# Shaping a minibinder against YceD

The target was the large ribosomal RNA subunit accumulation protein YceD from Chromatiaceae.

Target sequence: MVKSLPDRILPWQLARSGRTLQGQVPLAQMPQLGQEILNRQSVAEVELAFDCDEGGCCFAQGRIRADLQLVCQRCLQPVEIELDTQTKLGLMVAESEIHRWPDEYEPWIVEPEETASLWSLVEEELLLALPIVARHPLGECPQGEVPQWVVDQDKKEEQGTSQQGSSPFAVLKNFKIKDKRDP

Starting binder: MRFLRRLMRDGRNAEFLALFFNQYRILMDRLFRLREYVANGGGGDKKARRDVFRLSRKLDKKAREWYREFVQ

Co-folded model of the target and the binder:
Amino acid sequence: MVKSLPDRILPWQLARSGRTLQGQVPLAQMPQLGQEILNRQSVAEVELAFDCDEGGCCFAQGRIRADLQLVCQRCLQPVEIELDTQTKLGLMVAESEIHRWPDEYEPWIVEPEETASLWSLVEEELLLALPIVARHPLGECPQGEVPQWVVDQDKKEEQGTSQQGSSPFAVLKNFKIKDKRDP
Amino acid sequence: MRFLRRLMRDGRNAEFLALFFNQYRILMDRLFRLREYVANGGGGDKKARRDVFRLSRKLDKKAREWYREFVQ
Repeated sequence: MVKSLPDRILPWQLARSGRTLQGQVPLAQMPQLGQEILNRQSVAEVELAFDCDEGGCCFAQGRIRADLQLVCQRCLQPVEIELDTQTKLGLMVAESEIHRWPDEYEPWIVEPEETASLWSLVEEELLLALPIVARHPLGECPQGEVPQWVVDQDKKEEQGTSQQGSSPFAVLKNFKIKDKRDP
Repeated sequence: MRFLRRLMRDGRNAEFLALFFNQYRILMDRLFRLREYVANGGGGDKKARRDVFRLSRKLDKKAREWYREFVQ
């Protein structure tokens, strides 16, 4: 059976025990993400492995996946977006410790006996992973592009839009106001 | 927030900043509210200070990644 993960966890205890949390986190309990998605009844699949190295540095590494329904910015109908993101967290008791860690590690500042919110952590990672512009791939809008908002409907300007999360530059090109040239 | 503040002071990055702030508007709003809270009497709240530090770092790191792509 699929395990539902708790909200409150003890990160230092998990790390000292070498535990891996694997299971689901409910999107319904993520109010800020809920402002952006249509499928709040769904879940995020989370795997978060805790450990400590020989030097006593404790960390968590993991993967968060979620299939989200967003509103397509072109046709205003639902679009399915698959998020798949990874995180590396260094357990610390003070901000000053961050300079001892490789740059790819994010600080997770918590006292040794203190609990932390797993659900808030996952929500934050999902919010950071949202695409800049949610759109169906070019030509795949269920009802075609909506004519009444054609200021951005140049179809050839959508080359590269299927690069979800791969290049911010490609997505930023689609942000520009389209001129009146034939799309 | 060091990178974002530098870009804001520069004044030449308005388009980039508008795109970035709109994309991360929820997290930016949370960060600004936390910073105001910490600055106005909440400085003793360790959790709020940690959240300011972590969110500032994450968003600043994202801004650097975006900016590298934006200026290329």

All structures and binding outcomes were predicted by computer, not measured in the laboratory.

## 1. R57K and K58F

The predicted effect of R57K and K58F, judged against the starting binder, was a large reduction in binding. Binder R57 had formed salt bridges with target D103 and E106, and binder K58 with target E124 and E125. The candidate could not be placed reliably. Removing a positive charge from this acidic patch was a plausible cause, though neither edit was tested alone.

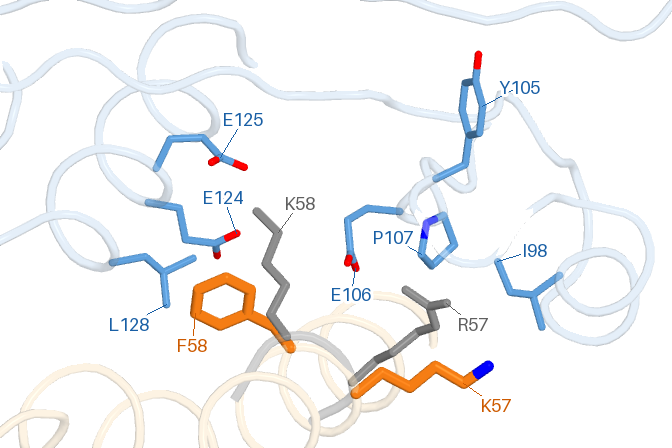
R57K and K58F overlaid on the earlier pose near target E106, E124 and E125, with old side chains gray, new ones orange and target residues blue. The close-ups each come from a single predicted structure, whose polar contacts are dashed; the text counts only contacts that most of the models share.

## 2. R25H and L27H

Binding was computed for R25H and L27H, which hurt it severely. Binder R25 had paired with target E36, while binder L27 had rested against target L127 and L128. No dependable pose emerged. Histidine, polar and mostly uncharged, probably suited neither role.

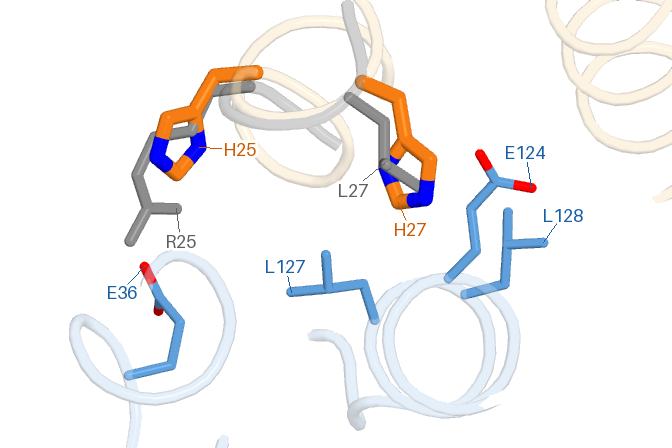
R25H and L27H overlaid on the earlier pose near target E36, L127 and L128.

## 3. K46R, R49K and E69T

With K46R, R49K and E69T, the binder was predicted to hold the target far less firmly. Binder E69 had lain against target F169, binder K46 had grazed target E111, and binder R49 had lacked a steady partner. These modest contacts did not explain why the pose became uncertain.

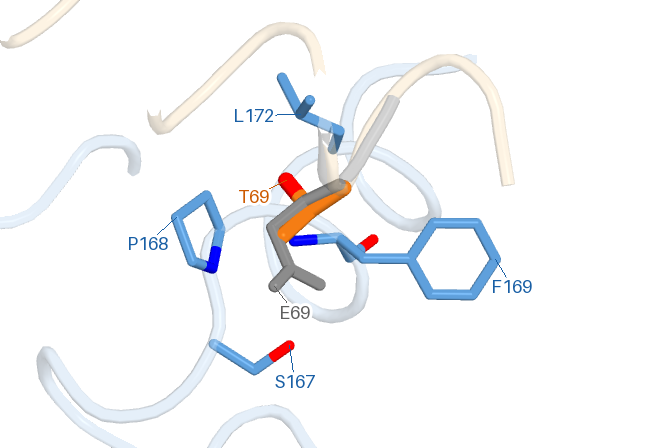
E69T overlaid on the earlier pose near target F169.

## 4. G11P, Q23R and E65V

G11P, Q23R and E65V appeared to improve modelled binding greatly. In the binder's second helix, Q23 had touched target I132 and hydrogen-bonded to the L130 backbone. The longer R23 lay along target L130, P131 and I132, bonded to the P131 backbone and formed a salt bridge with E36. Nearby, binder L19 and F20 gained contact with target I132, and binder Y24 bonded to the target's L130 backbone.

Binder positions 11 and 65 made no lasting contacts, so arginine was the likeliest contributor, though it was not isolated. This candidate became the working design.

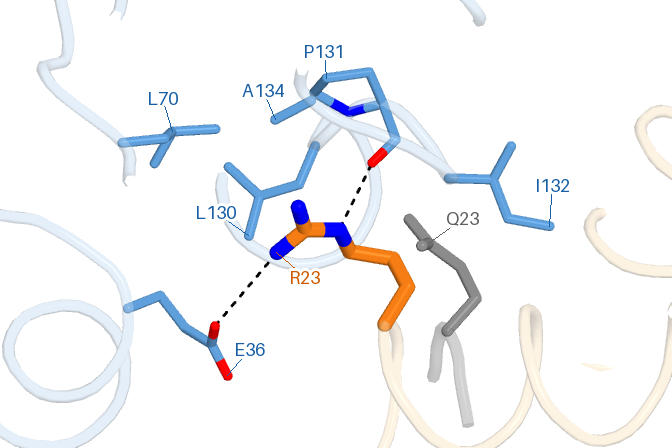
Q23R beside target E36, L130, P131 and I132.

## 5. I26L and K62Y

The computed effect of I26L and K62Y, relative to the working design, was a steep drop in binding. Binder I26 had nestled against target Q32, Q35 and E36, while binder K62 had touched target L128 and bonded to its backbone. Altered branching or a bulky ring may have spoiled the fit, but no reliable pose showed which.

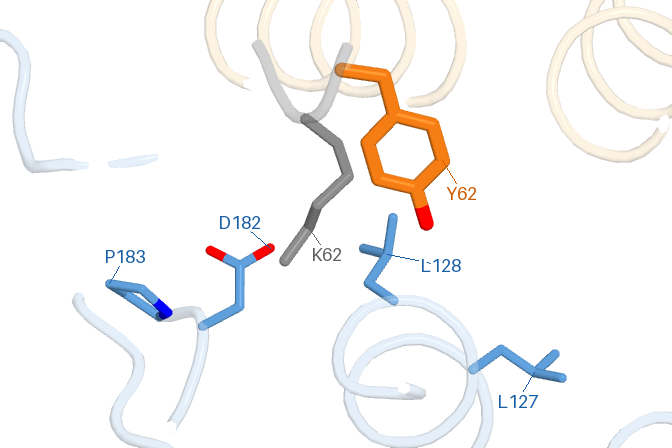
K62Y overlaid on the earlier pose near target L127 and L128.

## 6. F16Y and K61R

Binding was modelled for F16Y and K61R, which weakened it. Binder position 16 still only brushed target I132. Binder R61 kept lysine's links to target E106 and the D103 backbone, and added a salt bridge to D103. However, the pose shifted and binder F20 left target I132, so an extra ion pair did not guarantee a better interface.

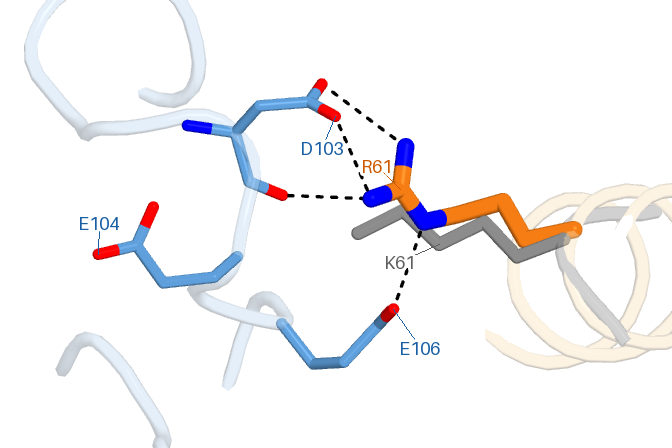
K61R near target D103 and E106, with the old binder overlaid on the new pose.

## 7. K58H, K62M and W66R

With K58H, K62M and W66R, the binder's expected grip was much weaker. The edits replaced the lysine bridging target E124 and E125, the lysine bonded to the target's L128 backbone, and the tryptophan covering target P131 and I132. No trustworthy pose remained. As in the first candidate, lost charge at binder position 58 was one suspect.

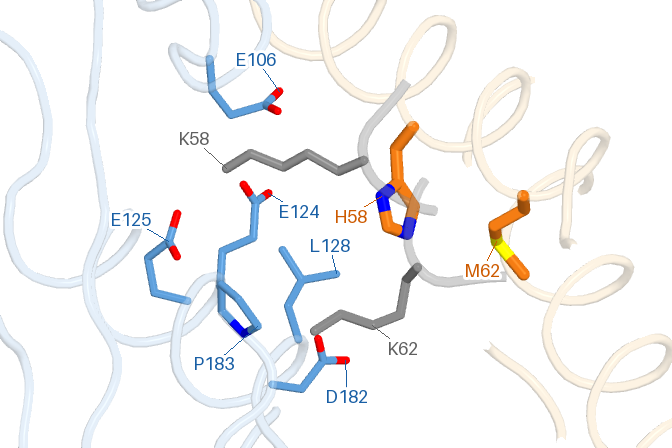
K58H and K62M overlaid on the earlier pose near target E124, E125 and L128.

## 8. K46A, F53V and K62R

K46A, F53V and K62R appeared to impair predicted binding. Binder position 46 lost its salt bridge to target E111. Binder F53 had spanned target E95, P107 and I109, whereas the smaller valine reached only E95. Because binder R62 preserved lysine's contacts with target L128, the two shortened side chains seemed the likelier causes.

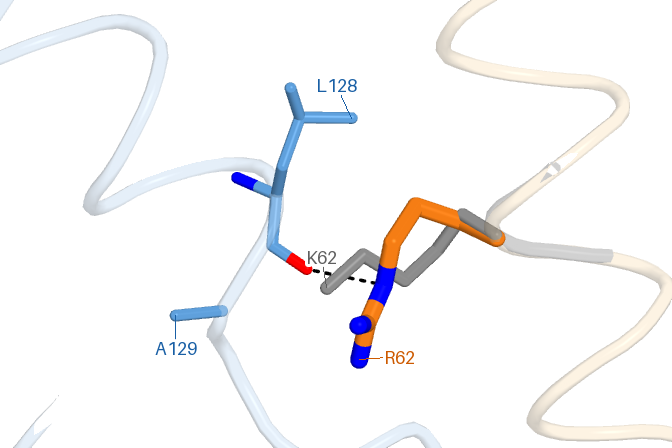
K62R near target L128 and A129, with the old binder overlaid on the new pose.

## 9. F16A and K62Y

The modelled effect of F16A and K62Y was a large loss of binding. Binder F16 had only skimmed target I132, whereas binder K62 had bonded to the target's L128 backbone. Both candidates carrying K62Y lacked a credible pose, which implicated tyrosine without proving it responsible.

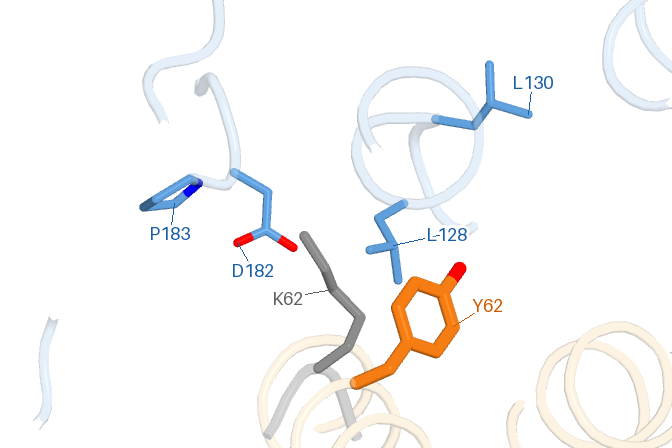
K62Y overlaid on the earlier pose near target L128 and L130.

## 10. R54E and F70W

Binding was computed for R54E and F70W, which helped it. In the binder's third helix, position 54 gave up a salt bridge with target E124 to touch P107 and hydrogen-bond to the I109 backbone. Glutamate can accept a bond from an exposed backbone amide, which may have suited this target strand. Binder R50 also bonded to that backbone, and binder W70 reached target F169, where F70 had lacked steady contact. Either edit could have contributed, and both entered the working design.

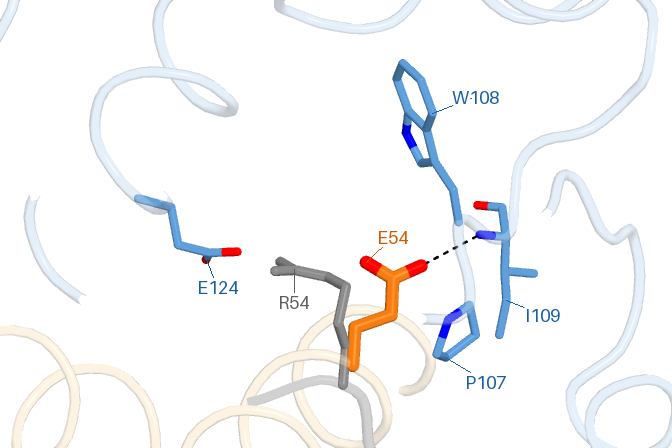
R54E beside target P107, I109 and E124.

## 11. R23A and K58E

With R23A and K58E, the binder was predicted to hold on far more loosely. It adopted a different pose, in which neither position engaged the target. Alanine could not reproduce arginine's reach to target E36 and L130 through I132, and glutamate was probably repelled by target E124 and E125.

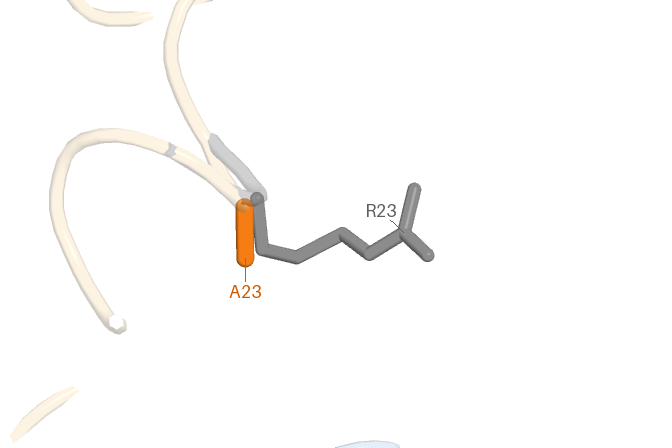
R23A, with the old binder overlaid on the new pose and no target residue near enough to draw.

## 12. L19F, E54K and L55R

L19F, E54K and L55R appeared to impair computed binding badly. Binder L19 had contacted target I132 and L172, and binder L55 had scarcely met target E124. Lysine at binder position 54 could not accept a hydrogen bond from the target's I109 backbone, but with the pose unresolved, the cause remained open.

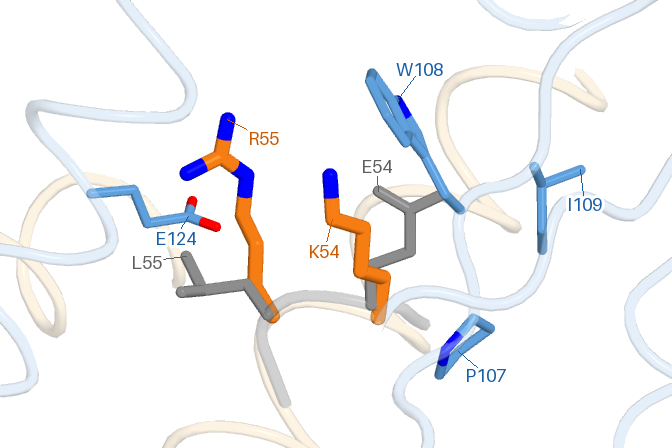
E54K and L55R overlaid on the earlier pose near target P107, I109 and E124.

## 13. R57Y, W66R and V71R

The predicted effect of R57Y, W66R and V71R was an improvement in binding. Binder Y57 kept arginine's packing against target I98, E106 and P107 without its salt bridges, suggesting that charge was dispensable there. Binder R66 traded some of tryptophan's packing for hydrogen bonds to the target backbone at A129 and L130, while binder R71 found no regular partner.

The pose shifted, adding bonds from binder Y24 and K61 to the target backbone at L128 and E104, respectively. All three edits were kept, including W66R, which had fared poorly when combined with the loss of two lysines.

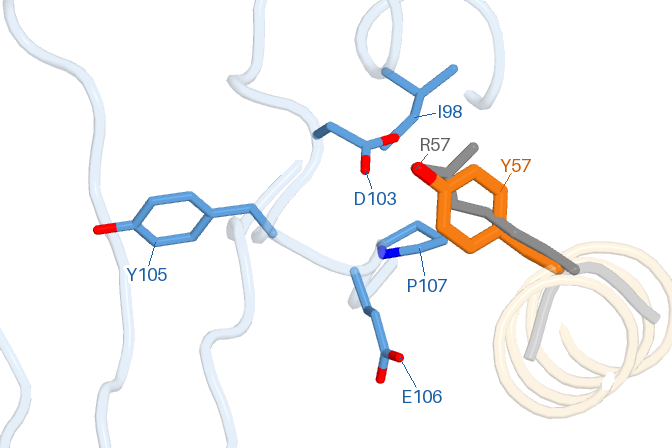
R57Y beside target I98, E106 and P107.

## 14. R23A, L27M and R50E

Binding was modelled for R23A, L27M and R50E, which hurt it greatly. In a shifted pose, binder A23 retained only its contact with target I132. Binder position 50 lost its salt bridge to target E114 and placed a negative charge beside target E111. Binder M27 still touched target L127 and L128, so the lost arginines probably mattered more.

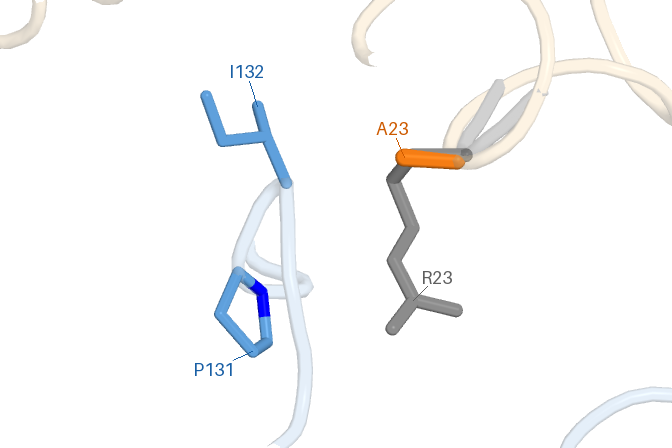
R23A near target P131 and I132, with the old binder overlaid on the new pose.

## 15. K46Q and L59V

With K46Q and L59V, the binder was expected to hold the target about as firmly. Glutamine lost the salt bridge to target E111, and valine hardly reached target L128. New contacts from the binder's N-terminal region to target F175 and D182 may have compensated. The working design stayed unchanged.

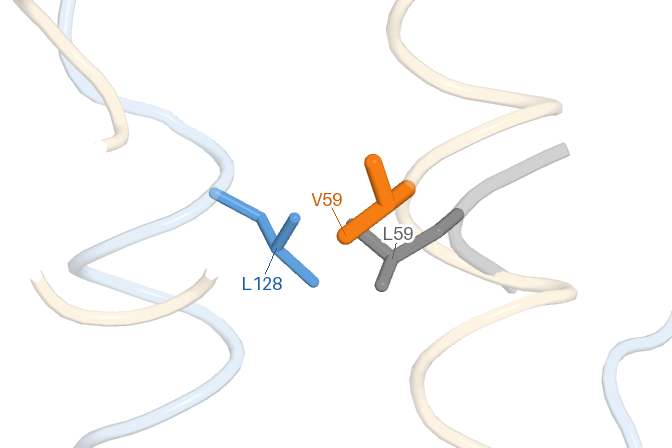
L59V beside target L128.

## The resulting design

Candidate 13 was the best overall, with far better predicted binding than the start and a confidently modelled interface. It carried G11P, Q23R, R54E, R57Y, E65V, W66R, F70W and V71R.

Final sequence: MRFLRRLMRDPRNAEFLALFFNRYRILMDRLFRLREYVANGGGGDKKARRDVFELSYKLDKKARVRYREWRQ

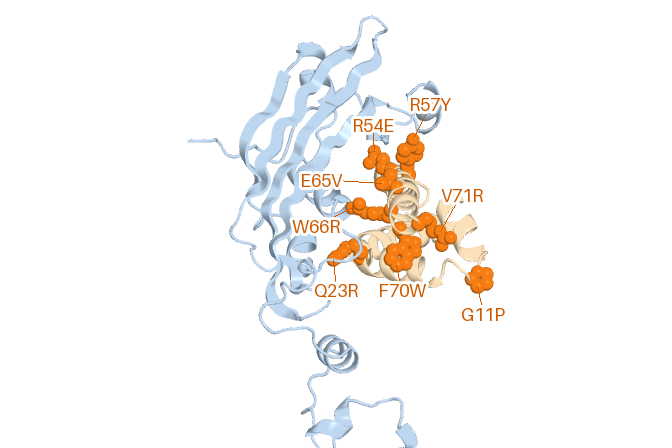
The final complex, with the target pale blue, the binder pale orange and side chains differing from the start as orange spheres.

## What YceD wants from a binder

Because edits always came in groups, these preferences were inferred. On the binder's second helix, the predictions favored arginine at 23, linking target E36 to the P131 backbone. They also favored retaining R25 opposite target E36, with L19, Y24, I26 and L27 supplying nonpolar packing.

On the third helix, they favored positive side chains at 50, 58 and 61 facing the target's acids, and aromatic rings at 53 and 57 over target I98 and P107. Binder E54, K62 and R66 supplied hydrogen bonds to the target backbone.

The predictions disfavored small side chains at binder positions 23 and 53, tyrosine at 62, glutamate at 50, and every tested replacement of K58.